# Designing a minibinder for a DtxR-family repressor

The target is a metal-dependent repressor of the DtxR family from Bacillota, possibly just one domain of it. The site is mostly helical, with hydrophobic side chains bordered by charged and polar ones. The binder is a 69-residue miniprotein that meets it with two helices and its loops.

Target sequence: MQIKESAENYLEMILILKEQIGRVRSIDIANELGFTKPSVSVAMKKLREGGYIHVDENGYITLEEKGYEIASQIYDRHQTLTNLLVSAGVSKDTAAKDACKIEHVISSESYQCIKRYFLQNK

Starting binder: QYNLANFSLESLRFFRRVFRNTLEERMAAAAAAGGGQMFSEDDDGFTEEQAEALRKMIRILEIYIKRAQ

Folding the sequences together gives this model.
Amino acid sequence: MQIKESAENYLEMILILKEQIGRVRSIDIANELGFTKPSVSVAMKKLREGGYIHVDENGYITLEEKGYEIASQIYDRHQTLTNLLVSAGVSKDTAAKDACKIEHVISSESYQCIKRYFLQNK
Amino acid sequence: QYNLANFSLESLRFFRRVFRNTLEERMAAAAAAGGGQMFSEDDDGFTEEQAEALRKMIRILEIYIKRAQ
């Protein structure tokens, strides 16, 4: 499992699940993403060792500062791209899937330029 | 929430440019990888599904640009 795009997906999912259920364990992530619990546990170990998450003695996961920064950026891209597609008439489910495909391939610099236009022009 | 119908023609053209440049850059990088392997586990790669999602966004923007002209 690679730390790049897959790490972004894990961090985003932790942020989403924290908002939805309040406390997050590896099993919650595995269920949502359709992965095995051992695979998720390996990924969580890597993220913990990298300083992106904290895992307490009971297995509850929280985002460290740099993990939160990444998760919040990806989440913002996801919401923005999904909403643009929905406004064009794409179904919510399709828009979310397409947003997921786009959000990791666009650079942070390019996204910030697009967002600046949102602030200037509406 | 942001709505494509509310953006100026200038903004819509800028959005299209960004997504076109992203698609072109990622397609060029994938072609340059050679050996028939477009994606690696170390690089996360660029999938055909990602390319198609970018093309959909570009096509939608082209519709809104045409309406705004």

All structures and binding effects here are computed rather than measured, and may be mistaken. Each design mutates the binder in the best design so far and is compared with it.

## Design 1

Q: Keep, cut or indifferent: Q to K at position 50?

A: Keep; predicted binding improves. On the binder's second helix, Q50 hydrogen-bonds to target E5. Lysine turns this into a salt bridge and still rests against target K101 and V105, so charge pairing probably explains the gain. K50 is carried forward.

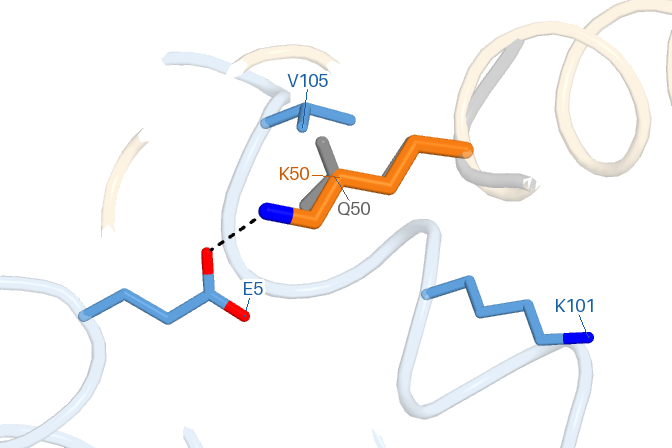
Q to K at position 50, with the old side chain gray, the new one orange, and target E5, K101 and V105 blue. Here and below, any dashes link polar atoms that lie close in one sampled model; the discussion ignores those that don't recur across predictions.

## Design 2

Q: Could V to L at position 18, with K to R at position 50, boost affinity?

A: No, predicted binding drops sharply. V18, on the first helix, contacts target I114, while K50 pairs with target E5. Both replacements are larger and may crowd the interface, but the variant cannot be placed reliably and neither can be blamed alone.

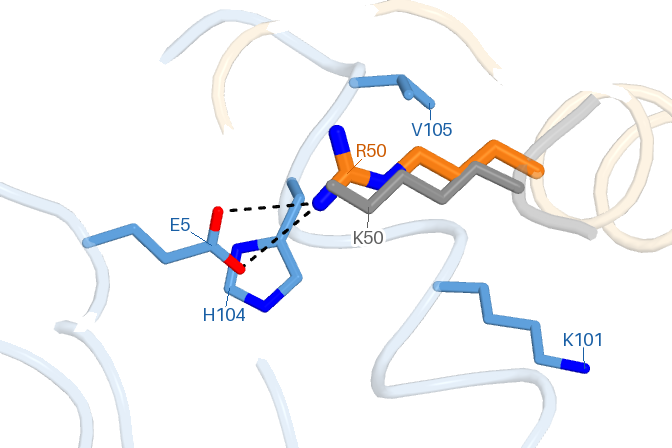
K to R at position 50, beside target E5, K101, H104 and V105.

## Design 3

Q: Would F to M at position 14 strengthen the binder's grip?

A: No, the modelled grip weakens. On the first helix, F14 lies against target C113, I114 and Y117. The slimmer methionine keeps only Y117, which may leave the patch less well covered in this setting.

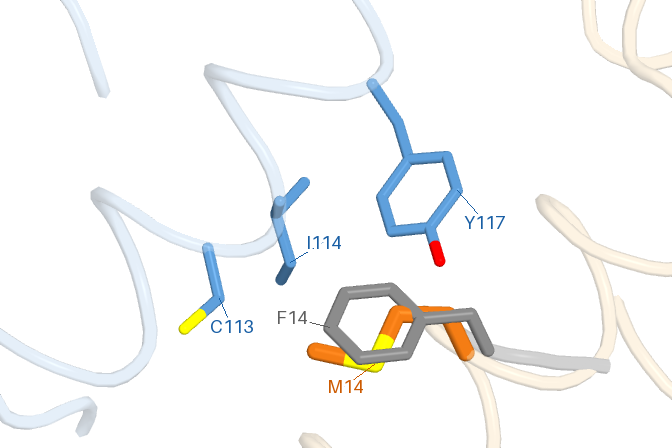
F to M at position 14, beside target C113, I114 and Y117.

## Design 4

Q: How does Y to K at position 2 affect complex formation?

A: It is predicted to be disfavoured. Y2, in the binder's opening loop, nestles against target T80, F118 and K122. The variant's placement is uncertain, but losing a ring and adding positive charge near K122 could both hurt.

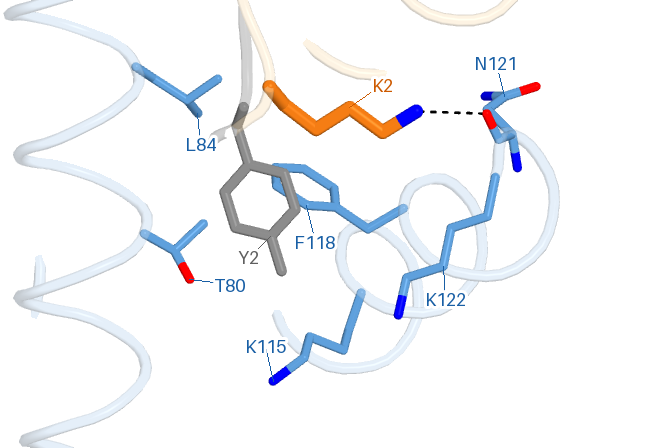
Y to K at position 2, beside target T80, L84, K115, F118, N121 and K122.

## Design 5

Q: Is binding better or worse with F to M at position 14 and K to S at position 50?

A: Worse, by prediction, with no dependable binding arrangement. Methionine already fares poorly in design 3, and serine cannot form the salt bridge to target E5. Either could contribute.

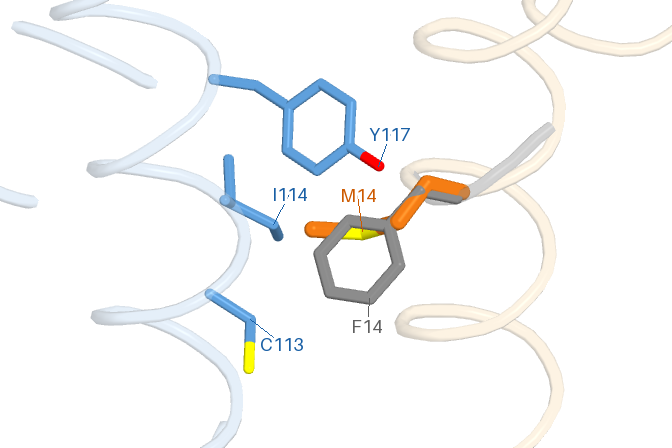
F to M at position 14, beside target C113, I114 and Y117.

## Design 6

Q: Do D to R at position 43 and Y to V at position 64 make a better binder?

A: No, a much worse one is predicted. Loop residue D43 hydrogen-bonds to target S6, and Y64, on the second helix, leans on target A88. One mutation reverses a charge and the other removes a ring. The resulting complex is too uncertain to show which matters.

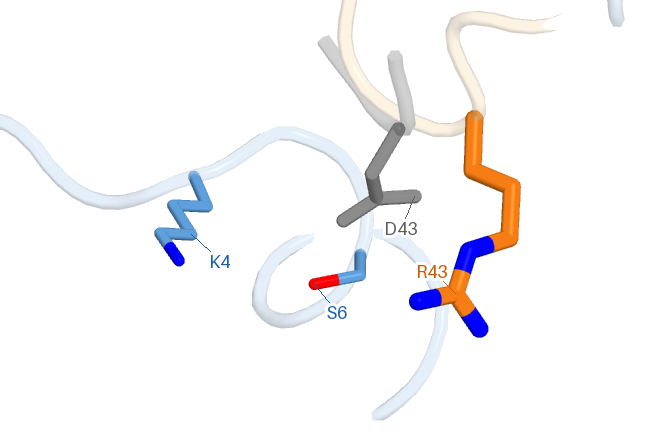
D to R at position 43, beside target K4 and S6.

## Design 7

Q: What is the call on R to Q at position 26 plus Y to F at position 64?

A: Cut; computed binding worsens. Position 26, on the first helix, still touches target V105, and position 64 still touches target A88. These contacts do not explain the decline.

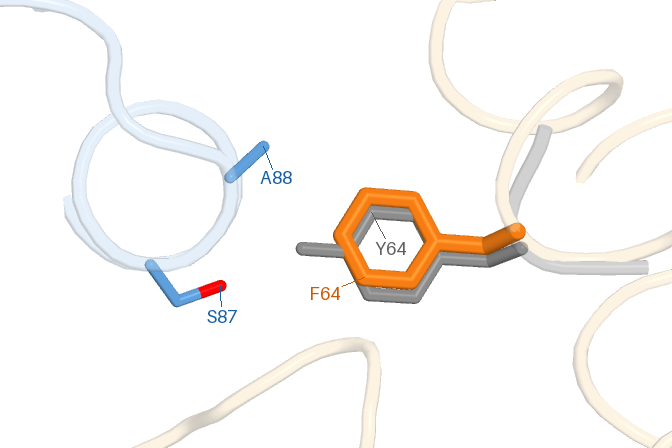
Y to F at position 64, beside target S87 and A88.

## Design 8

Q: Could A to D at position 53 raise affinity?

A: No, predicted affinity falls steeply. A53, on the second helix, fits against target K101 and I102. No trustworthy arrangement emerges for the variant. Despite the nearby lysine, a larger, charged group probably sits badly against the hydrophobic I102.

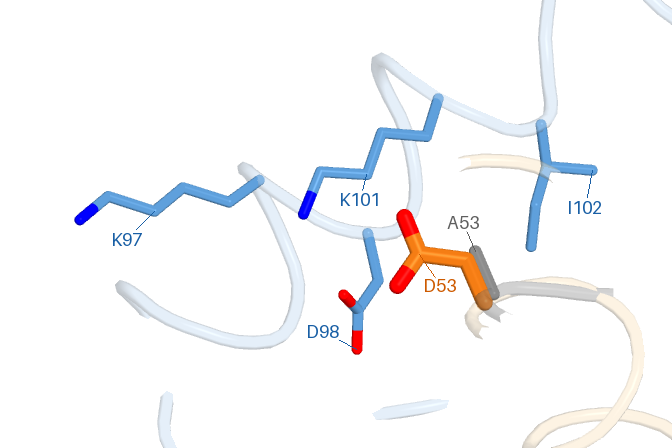
A to D at position 53, with the variant overlaid on the earlier pose, beside target K97, D98, K101 and I102.

## Design 9

Q: Would E to D at position 49 tighten the grip?

A: Yes, the predicted grip tightens. Both acids contact target K101 from the second helix. The shorter one may hold its charge more favourably, though the unchanged contacts give no clear reason. D49 joins K50 in the best design so far.

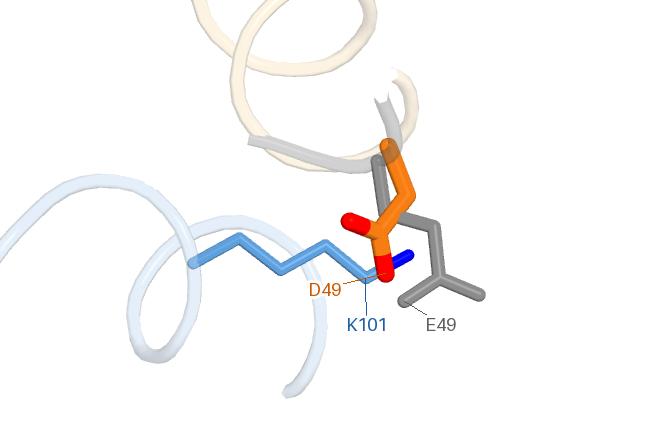
E to D at position 49, beside target K101.

## Design 10

Q: What does D to P at position 43 do to complex formation?

A: It is predicted to leave it about the same. In this comparison, aspartate and proline both only graze target E5, suggesting that this loop position has some freedom. D43 stays.

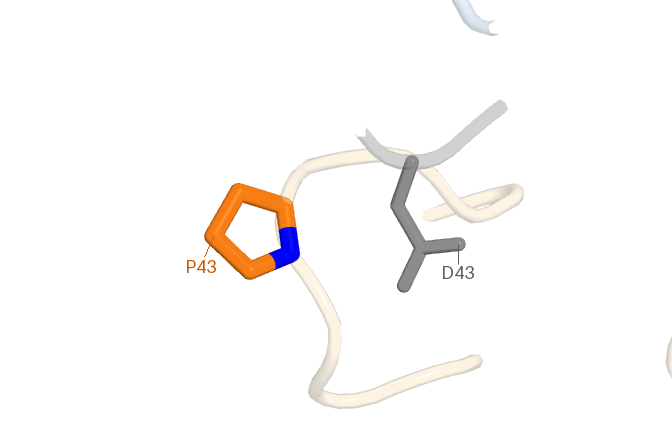
D to P at position 43, with the old binder overlaid on the new pose and no target residue near enough to draw.

## Design 11

Q: Is binding better or worse with F to M at position 14 and F to I at position 15?

A: Far better, by prediction. M14 again gives up target C113 and I114 while keeping Y117. Next door, I15 retains F15's contacts with target I114 and Y117 and adds F118. Binder Q1 and S8 gain backbone hydrogen bonds to target N83 and N121, respectively, although other contacts slip, including binder F19 with target L81.

Replacing two bulky rings may let the first helix settle more closely. M14 alone fares worse in design 3 and I15 is never tried alone, so the credit belongs to the pair. Both are carried forward.

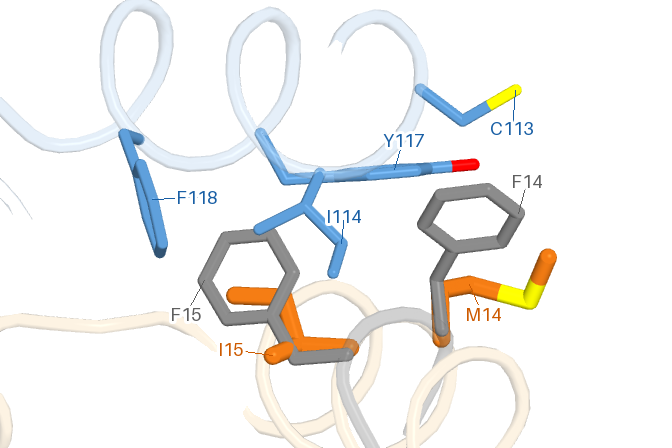
F to I at position 15 and F to M at position 14, beside target C113, I114, Y117 and F118.

## Design 12

Q: Does Y to F at position 64 make a better binder?

A: No, predicted binding is much the same. Either ring rests on target A88, so the hydroxyl seems dispensable. This points to the R26 mutation as the likelier cost in design 7. Y64 stays.

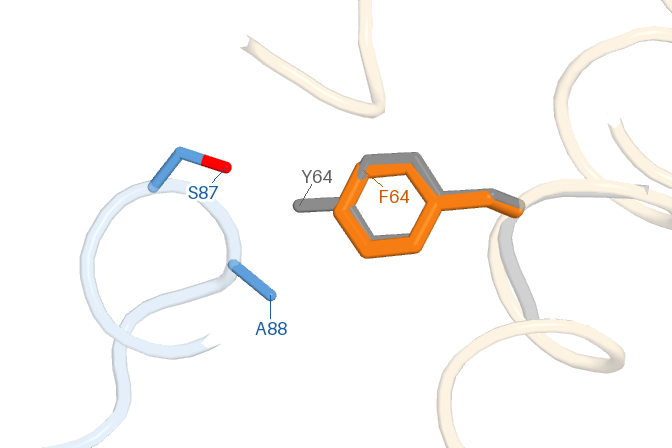
Y to F at position 64, beside target S87 and A88.

## Design 13

Q: Keep, cut or indifferent: F to W at position 19?

A: Cut; predicted binding is far worse. F19, on the first helix, sits against target I106 and I114. Tryptophan may be too large for that space, though the variant's placement is too doubtful to confirm a clash.

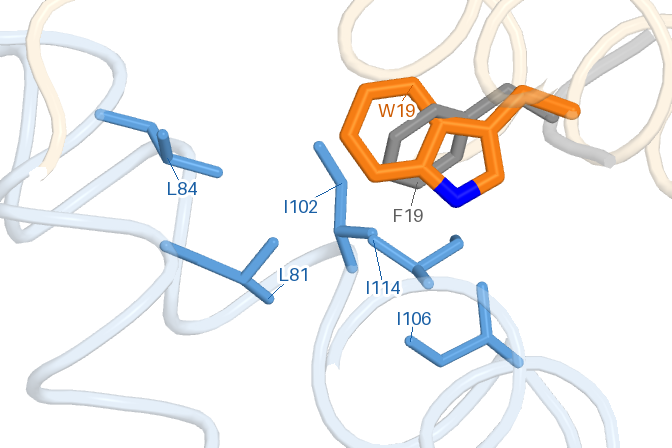
F to W at position 19, beside target L81, L84, I102, I106 and I114.

## Design 14

Q: Could K to Q at position 50 boost affinity?

A: No, computed affinity declines. The salt bridge to target E5 reverts to a hydrogen bond, and binder Q1 and D43 lose their bonds to target N83 and S6. Reversing design 1 supports the case for lysine here.

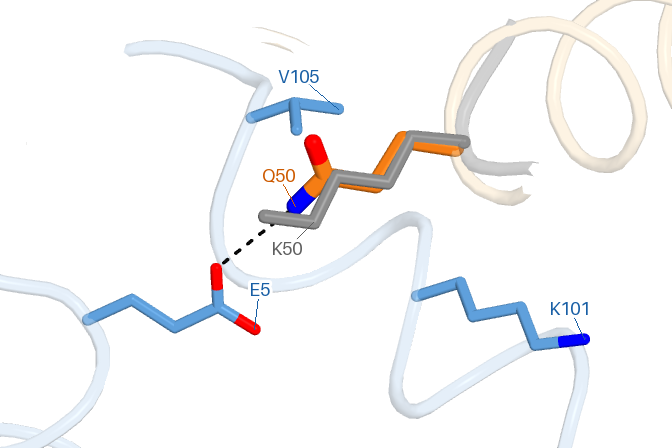
K to Q at position 50, beside target E5, K101 and V105.

## Design 15

Q: Would S to G at position 11 strengthen the grip?

A: No, the modelled grip weakens greatly. S11, on the first helix, contacts target Y117 and hydrogen-bonds to target N121. Glycine loses that bond and hardly reaches Y117, while binder S8 shifts its bonding from N121 to Y117. Glycine's flexibility may also loosen the helix.

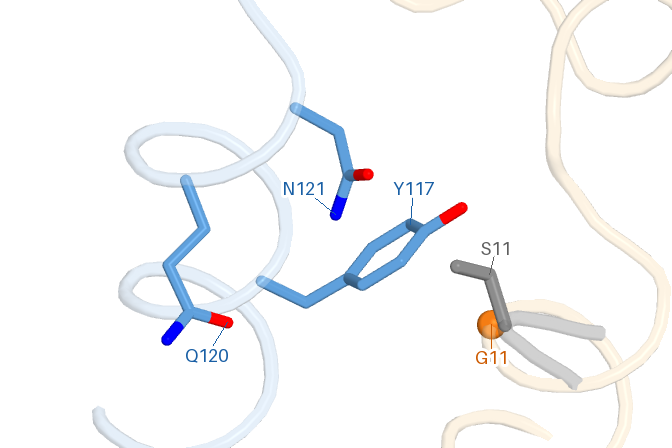
S to G at position 11, beside target Y117, Q120 and N121.

## Design 16

Q: How do Y to F at position 64 and K to R at position 66 affect complex formation?

A: Little change is predicted. F64 keeps the contact with target A88, and neither residue at position 66, on the same helix, engages the target consistently. Neither mutation is kept.

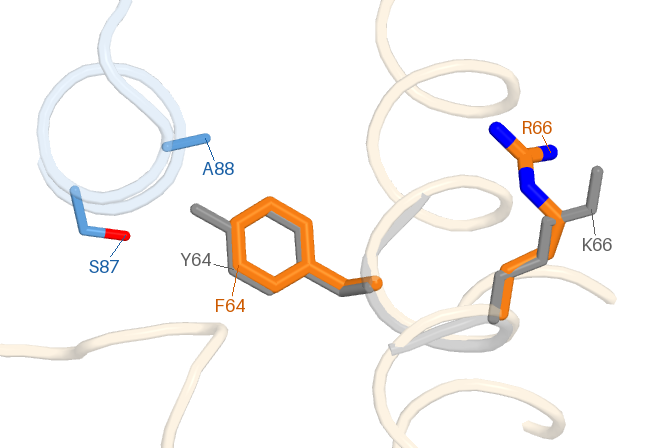
Y to F at position 64 and K to R at position 66, with target S87 and A88.

## Design 17

Q: Is binding better or worse with L to K at position 4?

A: Much worse, by prediction. L4, in the opening loop, presses against target L84. The variant finds no reliable placement, plausibly because a charged side chain disrupts this hydrophobic pairing.

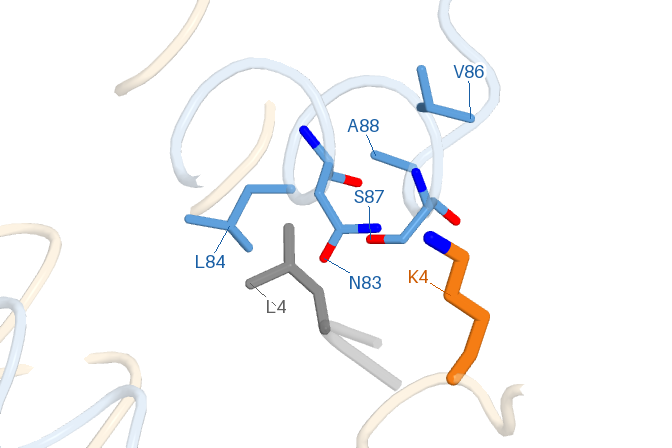
L to K at position 4, with the variant overlaid on the earlier pose, beside target N83, L84, V86, S87 and A88.

## Design 18

Q: Does D to W at position 49 make a better binder?

A: No, a worse one is predicted. D49 lies against target K101, which tryptophan only brushes. Given design 9 as well, a short acid seems to suit this lysine best of the residues tried.

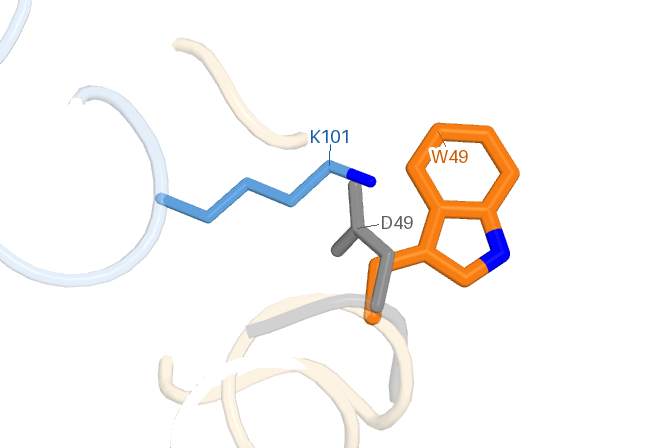
D to W at position 49, beside target K101.

## What this target wants

The best overall is design 11, carrying M14, I15, D49 and K50. It is predicted to bind far better than the starting binder, with a confidently modelled interface.

Final binder: QYNLANFSLESLRMIRRVFRNTLEERMAAAAAAGGGQMFSEDDDGFTEDKAEALRKMIRILEIYIKRAQ

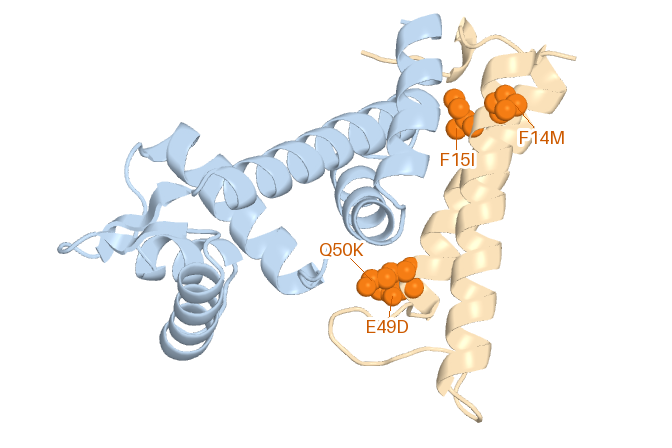
The final complex, with the target pale blue, the binder pale orange and the side chains changed from the start as orange spheres.

The predictions favour well-fitted hydrophobic side chains on the first helix: M14 and I15 together against target I114, Y117 and F118, and F19 against target I106 and I114. In the opening loop, they favour Y2 beside target F118 and L4 on target L84. On the second helix, they favour a small A53 against target I102. Its neighbours L54 and M57 also cover I102 but are untested.

Among polar contacts, the predictions favour K50 for target E5, D49 beside target K101 and S11 for target N121, and probably R26 near target V105. Binder position 43 tolerates proline, 64 takes either tyrosine or phenylalanine, and 66 appears to accept arginine.

They disfavour lysine at binder positions 2 and 4, aspartate at 53, tryptophan at 19 or 49, glycine at 11, and methionine at 14 while F15 remains.